The starting design was a 65-residue minibinder that laid two helices and its N-terminal loop against a DUF4440 domain-containing protein from Chitinophagaceae. All structures and binding outcomes here were computed, and none was measured.

Target sequence: MVKFIQIFTYLLFTSFFSACFLPKKKELKANEQFVEEILKADKAFSALSAEKGMKNAFLEYIDSNGVLLRPNILPIAGADAVDYLIALKDDNYKITWEPKNAVAAISGELGYTYGTYKLIPNNVDTILYGTYVSIWKKQIDGKWKFVLDTGNDGVGEGN

Starting binder: MKKSKRLSPEGKRIIQREYREFQRQTQKQARKAQGNGKAAALAAAANMDAFIEMAAKLQKKLLQQ

Predicted starting complex, target first:
Amino acid sequence: MVKFIQIFTYLLFTSFFSACFLPKKKELKANEQFVEEILKADKAFSALSAEKGMKNAFLEYIDSNGVLLRPNILPIAGADAVDYLIALKDDNYKITWEPKNAVAAISGELGYTYGTYKLIPNNVDTILYGTYVSIWKKQIDGKWKFVLDTGNDGVGEGN
Amino acid sequence: MKKSKRLSPEGKRIIQREYREFQRQTQKQARKAQGNGKAAALAAAANMDAFIEMAAKLQKKLLQQ
């Protein structure tokens, strides 16, 4: 009697354990869709920066509690980040970027993009390169906004 | 002569090196401002424009050599 109960307990545990570690095919397909949504959002964000400038693009895509990590300054969050963006003087350059990849959580509410950026001064015959990471959160209305953005200057001799 | 205003590869590296040094000095200033994130952020918002003005002057000098 005890041996049968113990065997049954092991079988239930083994079955539960297997089910917990194998994502459903539908969840993997939904995750791929979230990855594409985030990638599309970051590409649209870059396109808006090219068209309307860094300030307007960042104000459109930043979450209300978003964080900016910038070289040589302490983290800038929330209302302070909005004030920073409003104060930008972006008339003398363009900044654009190319996401290399995007990753989304299986649950689909959070993900990140990373890639390279180009800062293109208007009157200087060179381009300033760097790398970036943006962390994205899906909003209640289904839009993606970034909750954290950071970058590093330099990629060496620019490929 | 009004030819193309192109920097040599070395001239471009000089501008890019100046950009890294400019960023390093801004970081030094931000550490001194400890705990005043709003003031540091507002000061930093103008930093790129100022760098580009300096870089344009440096480019002009490099092209005269």
């Amino acid at each position: 009697m005890v041996k049968f109960i113990q065997i049954f307990t092991y079988l239930l545990f083994t079955s539960f354990f297997s089910a917990c570690f194998l994502p459903k095919k539908k969840e993997l397909k939904a995750n791929e869709q979230f990855v594409e949504e985030i990638l599309k959002a970051d590409k649209a964000f870059s396109a808006l920066s090219a068209e309307k400038g860094m300030k307007n693009a960042f104000l459109e895509y930043i979450d209300s509690n978003g964080v900016l990590l910038r070289p040589n300054i302490l983290p800038i969050a929330g209302a302070d980040a909005v004030d920073y963006l409003i104060a930008l003087k972006d008339d003398n350059y363009k900044i654009t970027w190319e996401p290399k990849n995007a990753v989304a959580a299986i649950s689909g509410e959070l993900g990140y993009t990373y890639g390279t950026y180009k800062l293109i001064p208007n009157n200087v015959d060179t381009i300033l390169y760097g790398t970036y990471v943006s962390i994205w959160k899906k909003q209640i209305d289904g839009k993606w906004k970034f909750v954290l953005d950071t970058g590093n200057d330099g990629v060496g001799e620019g490929n | 002569m009004k030819k193309s205003k192109r920097l040599s590869p070395e001239g471009k590296r000089i501008i890019q090196r100046e950009y890294r040094e400019f960023q390093r000095q801004t970081q030094k200033q931000a550490r001194k401002a400890q705990g005043n994130g709003k003031a540091a952020a507002l000061a930093a918002a103008a930093n790129m424009d100022a760098f580009i003005e300096m870089a344009a002057k440096l480019q002009k000098k490099l092209l005269q050599q």

Residue numbers up to 65 refer to the binder, and all higher ones to the target. The binder's N-terminal loop and early helix 1 met the target loop at D125 and T126, and helix 1 continued past L128 and D153 to N72. Helix 2 crossed the target helix bearing D80, D83, Y84 and A87, then passed Y93, L119 and P121 to reach V124. Each design was built on the best one so far, the current lead, and compared with it.

The first design combined K12→L, A41→R, A44→L and M48→L. K12 had rested against D125 and T126, A41 against I76 and Y84, A44 against I73, and M48 against Y93 and L119. The predicted effect was that binding got weaker. The variant could not be placed reliably, so its contacts were unknown. Enlarging two interface alanines may have held helix 2 off the target.

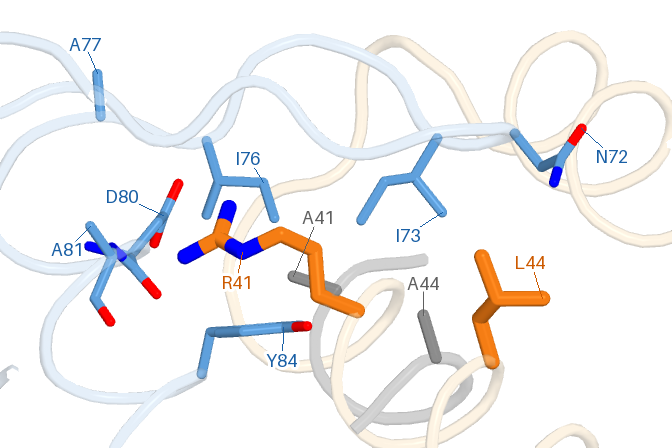
A41→R and A44→L overlaid on the earlier pose near I73, I76 and Y84, with old side chains gray, new ones orange and target residues blue. In every panel, a dashed line is a polar contact in that particular model; a bond that most other predictions lack is treated as absent in the text.

K5→I and I52→Y changed a loop lysine that grazed D125 and an isoleucine nestled against N92, Y93 and P121. Against the current lead, modelled binding was weaker. No dependable pose emerged. A tyrosine ring may have been too large for the isoleucine's space, though it was not tested alone.

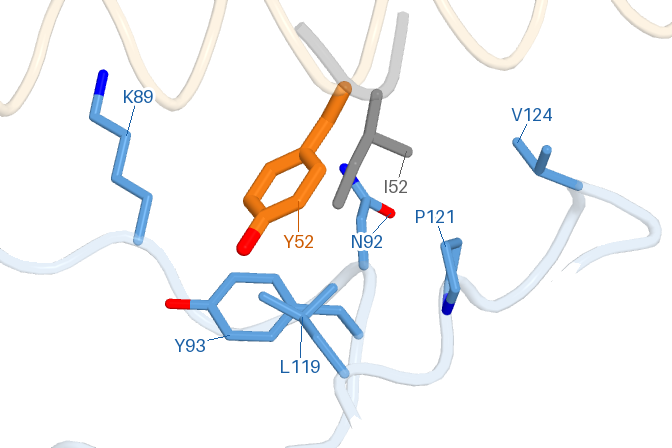
I52→Y overlaid on the earlier pose, with N92, Y93 and P121.

R24→L was paired with A41→W. R24 had only brushed N72, whereas A41 faced I76 and Y84. In predicted binding, this variant was impaired. Its placement was uncertain, but tryptophan in so close an alanine contact was the more plausible cause.

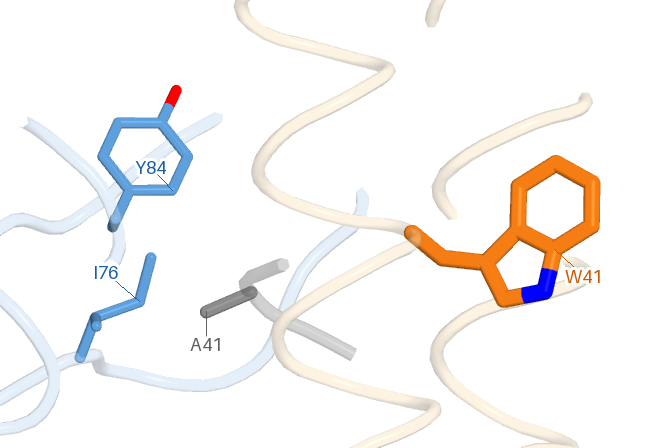
A41→W overlaid on the earlier pose, with I76 and Y84.

The next design carried R6→W, K12→G, A30→V and K38→M. R6 and K12 had both touched D125, A30 lay at the edge of N72, and K38 met D80 and formed a salt bridge with D83. It was predicted to bind less tightly than the current lead, and gave no trustworthy pose. Removing three positive charges from beside target aspartates may have been costly.

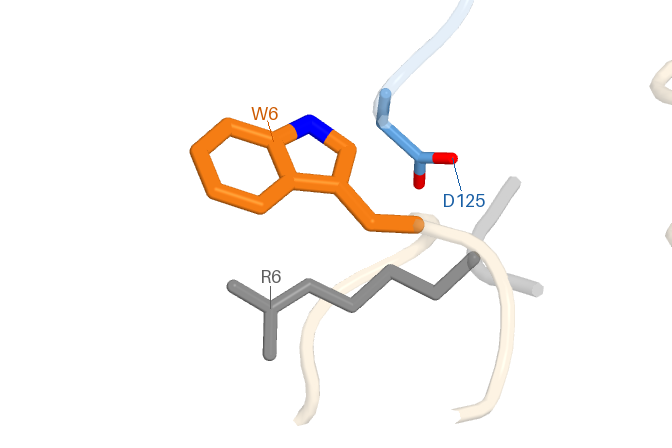
R6→W beside the target's D125.

K12→G, I15→L, A30→I and M48→V altered the residues at D125 and T126 (K12, I15), near N72 (A30) and on Y93 and L119 (M48). Given these replacements, the binder was expected to bind worse. Again its position was unresolved. Glycine tends to loosen a helix, and valine may have lacked methionine's reach.

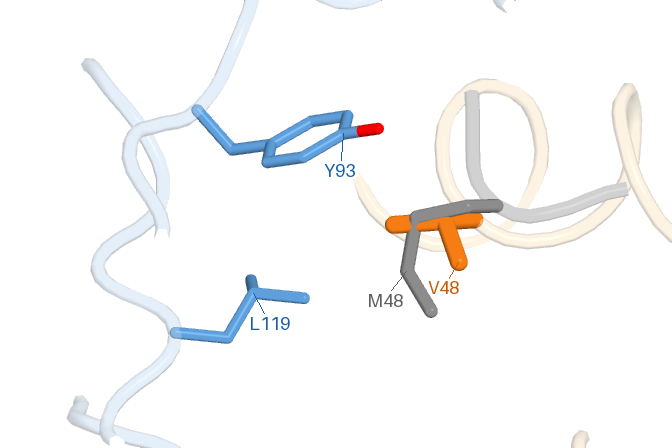
M48→V with Y93 and L119.

R24→Y alone replaced the arginine that skimmed N72. Its predicted effect was to leave binding neither stronger nor weaker. The tyrosine found no lasting partner, while Q23 took over from Y19 against D153. Position 24 appeared to contribute little with either side chain.

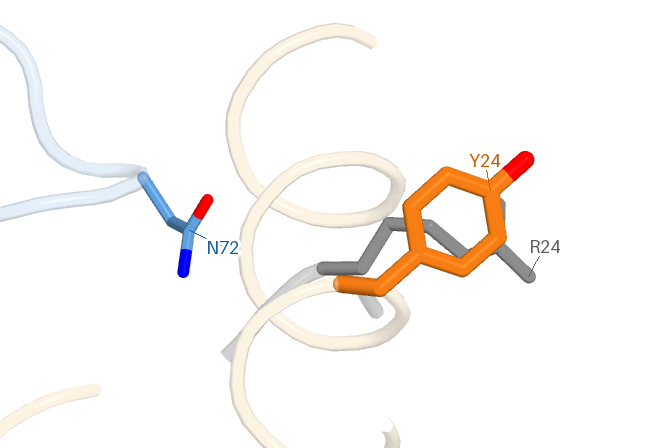
R24→Y near the target's N72.

A45→N put a polar amide where alanine had sat against Y84, A87 and L88. Compared with the current lead, predicted binding was far stronger. N45 hydrogen-bonded to the backbone of A87 and K89 and lay against L88 and K89. Helix 2 settled differently, bringing A40 onto Y84 and A41 onto A87, while K38 lost its salt bridge. Backbone groups at the end of a helix often lack partners, and a short amide probably supplied one here. This design became the current lead.

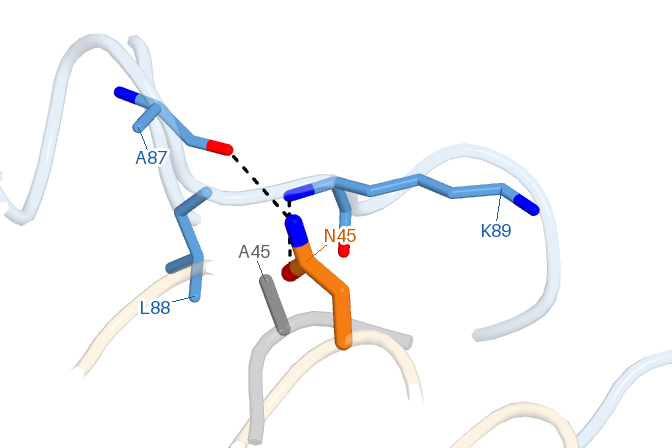
A45→N with A87, L88 and K89, the old binder overlaid on the new pose.

K5→Q came with Q23→N. K5 had no persistent contact, and Q23 by then touched and hydrogen-bonded to D153. Computed binding was improved. N23 kept the hold on D153 with a shorter side chain, Q5 grazed D125, and Q27 gained a backbone hydrogen bond with N72. A less flexible amide may have been easier to hold in place, but the contacts changed too little to settle the cause. Both replacements were carried forward.

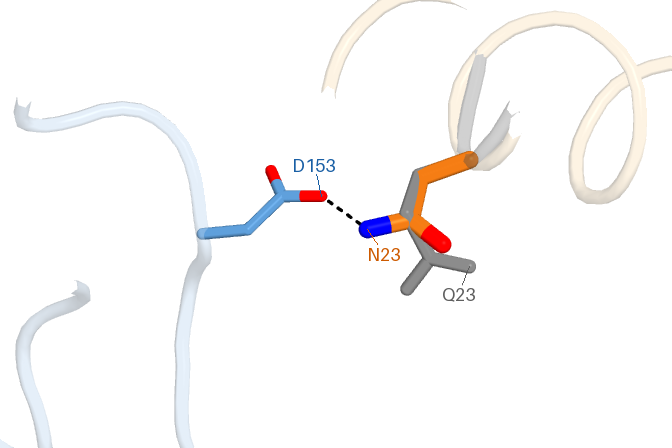
Q23→N beside the target's D153.

N23→G, Q34→E, A40→L and N45→R followed. N23 had bonded to D153, Q34 brushed I73, A40 leaned on Y84, and N45 held the backbone of A87 and K89. This design was predicted to bind far less tightly than the current lead, with no reliable pose. Losing both hydrogen-bonding asparagines was a likely reason, and arginine would also have brought positive charge close to K89.

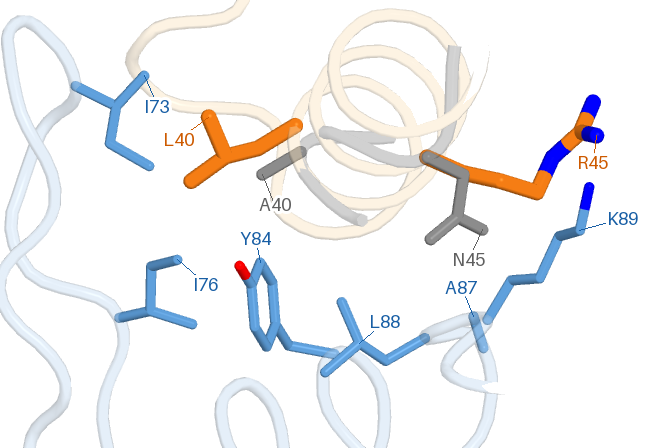
N45→R and A40→L overlaid on the earlier pose, with Y84, A87, L88 and K89.

G37→P replaced a glycine at the start of helix 2 whose backbone hydrogen-bonded to D80. With this replacement, the binder was expected to bind far worse. Proline, which has no backbone NH to donate, instead pressed against D80, D83 and Y84. The binder shifted: Q34 reached the backbone of N72 and L74, but L7 and K12 came away from D125. In this setting, the local gains seemed to cost the grip at the other end.

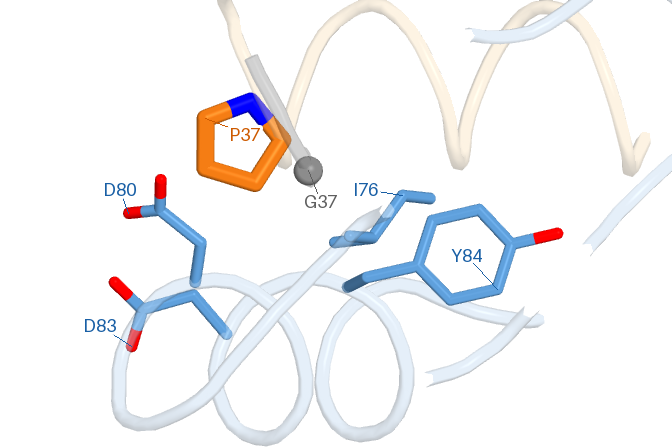
G37→P with D80, D83 and Y84.

M1→V and A56→Q changed a terminal residue with no regular contact and an alanine on the fringe of N123 and V124. The modelled effect was essentially no change in binding. Q56 hydrogen-bonded to the backbone of N122 and touched N123, while M48 lost L119. The gain and loss may have cancelled, or a bond at this edge may have been worth little.

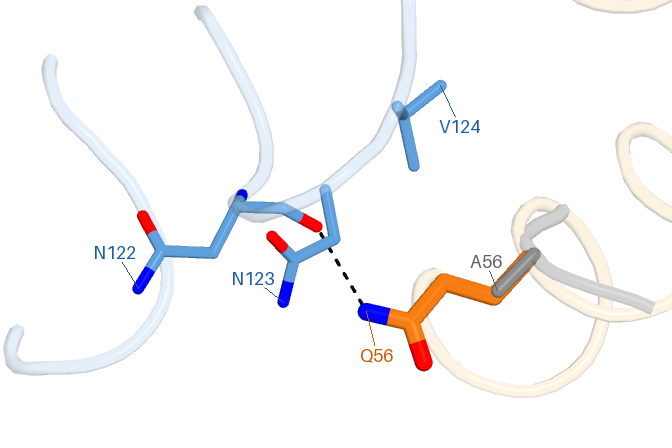
A56→Q with N122, N123 and V124.

R6→Y and K28→L, at residues just reaching D125 and N72, were combined with A40→S and A41→L, at alanines resting on Y84 and, for A41, on A87. Relative to the current lead, predicted binding was far weaker. Y6 lay against D125, S40 left Y84, and L41 met I76 and Y84. G37 lost its bond to D80, and D49 lost a salt bridge with K89 and approached the like-charged D91. The larger side chain at 41 may have pushed helix 2 out of position.

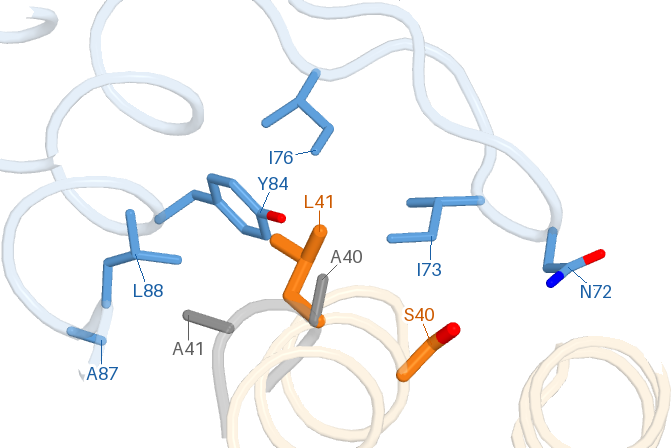
A41→L and A40→S with I76, Y84 and A87.

K32→R, Q34→I, N36→R and A40→I clustered around the turn between the helices. K32 had no stable partner, Q34 and N36 lightly touched I73 and D80, and A40 sat on Y84. Computed binding was severely impaired. Yet R36 bonded to the backbone of P75, I40 spread across I73, I76 and Y84, and R6 formed a salt bridge with D125. G37 lost its bond to D80, perhaps through crowding, but the contacts did not explain so large a drop.

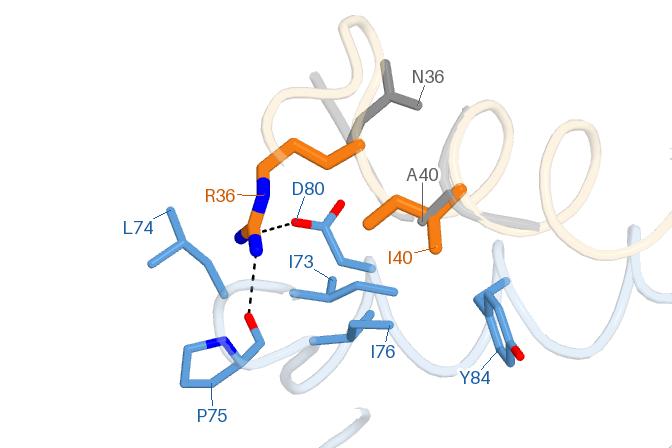
A40→I and N36→R with I73, P75, I76 and Y84.

Another design joined E18→L, A30→V, G37→P and I52→V. E18 had made no consistent contact, A30 grazed N72, G37 bonded to D80, and I52 lay against N92 and P121. It was predicted to bind more tightly than the current lead. V30 reached I73, P37 met D80, D83 and Y84, Q34 bonded to the backbone of L74, and A41 gained L88. L18 stayed off the target, and V52 made only light contacts. Since proline alone had fared badly, its companions presumably accommodated it, perhaps by easing the fit at 52. All four were carried forward in the new lead.

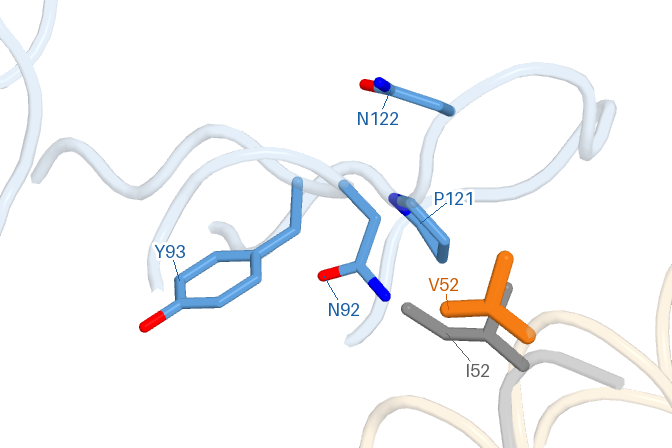
I52→V with N92, Y93, P121 and N122.

L7→Q, Q16→N, K38→S and M48→L were made together. L7 had held D125 by side chain and backbone, Q16 bonded to the I127 backbone and touched L128, K38 skirted A87, and M48 spanned Y93 and L119. Given these, the binder was expected to bind far worse. Q7 kept only the backbone bond, N16 no longer bonded to I127, L48 retained only Y93, and K12 left D125. The shorter side chains at 16 and 48 probably could not reach their partners.

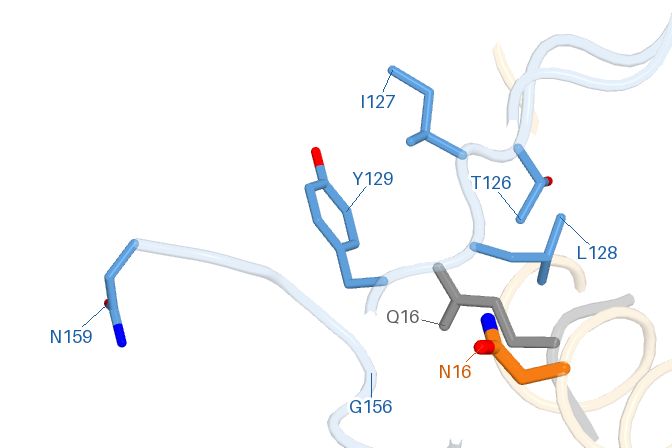
Q16→N with T126, I127 and L128.

R6→D and L7→D replaced two residues that held D125, R6 through a salt bridge and L7 through a backbone hydrogen bond and side-chain contact. Their predicted effect was to weaken binding. Neither aspartate stayed on the target, K12 lost D125, and Q16 lost its bond to I127. Repulsion from D125 most likely peeled the loop away.

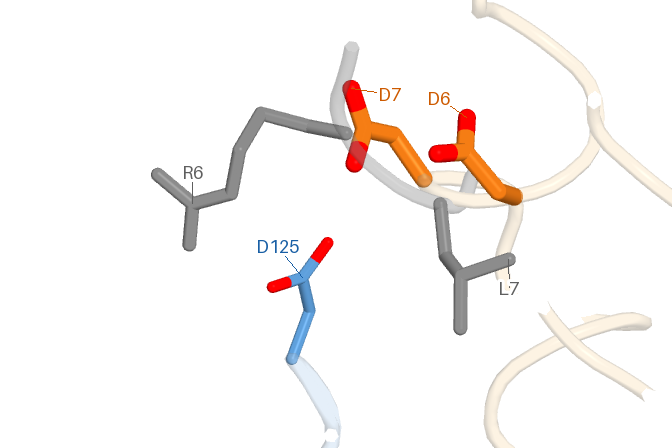
R6→D and L7→D near the target's D125.

I15→T and Q34→V changed the isoleucine on T126 and the glutamine that touched I73 and bonded to the backbone of N72 and L74. Against the current lead, modelled binding was weaker. T15 still met T126, but V34 merely rested on L74, and Q59 lost its bond to N123. Valine has no side-chain amide, so the missing bonds at 34 were a plausible cause.

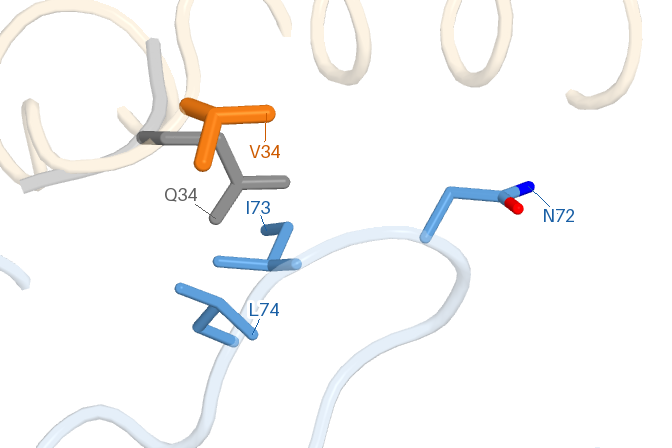
Q34→V with N72, I73 and L74.

L7→I and P37→R altered the leucine holding D125 and the proline seated on D80, D83 and Y84. In predicted binding, the variant was impaired. I7 lost the backbone bond and only skimmed D125 and T126. R37 turned toward I76 and the backbone of P75 instead of pairing with either aspartate, and Q34 lost its bond to L74. Both ends of the interface seemed to have loosened.

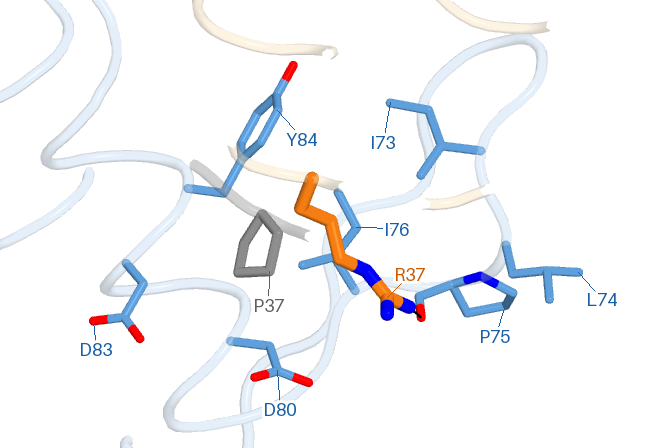
P37→R with P75, I76, D80, D83 and Y84.

Q34→Y and P37→W put aromatic rings in place of the glutamine bonded to N72 and L74 and the proline on D80, D83 and Y84. This design was predicted to bind less tightly than the current lead. Y34 only brushed L74. W37 kept proline's partners and added I76, but A40 lost Y84 and A41 lost A87 and L88, suggesting that the ring propped helix 2 away from the target.

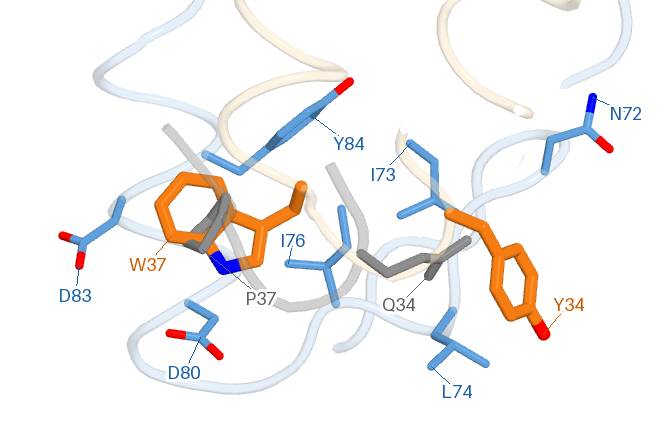
P37→W and Q34→Y with N72, L74, D80, D83 and Y84.

The best design overall carried K5→Q, E18→L, Q23→N, A30→V, G37→P, A45→N and I52→V. It was predicted to bind far better than the start, with a confidently modelled interface.

Final binder: MKKSQRLSPEGKRIIQRLYREFNRQTQKQVRKAQGNPKAAALAANANMDAFVEMAAKLQKKLLQQ

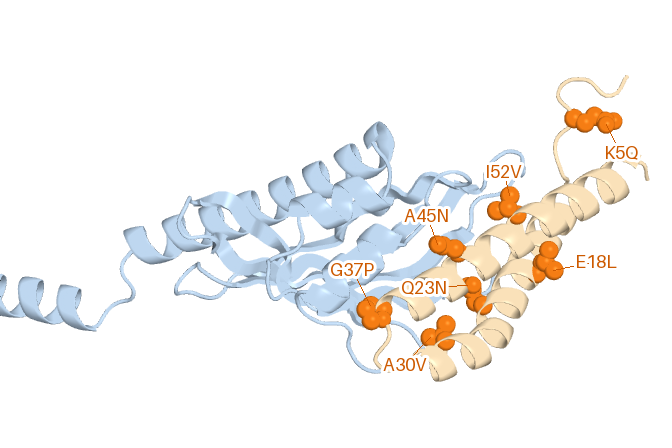
The final complex, with the target pale blue, the binder pale orange and side chains that differ from the start as orange spheres.

For this target, the predictions favored amides of the right length facing exposed backbone. The clearest case was N45, bonded to A87 and K89, the only replacement that improved predicted binding when tried alone. Q16 at I127 and Q34 at N72 and L74 fitted the same pattern, while N23 served the side of the interface at D153. Favored designs also kept small alanines at 40 and 41 against Y84, a long hydrophobic M48 across Y93 and L119, D49 paired with K89, and R6, L7 and K12 around D125. Proline at 37 was favored only in company with L18, V30 and V52.

The predictions argued against acidic residues near D125, larger side chains at 40 and 41, and shortening Q16 or M48, although these lessons came from combined replacements. Added contacts from bulky residues near the turn brought no predicted benefit in designs where helix 2 lost part of its close fit.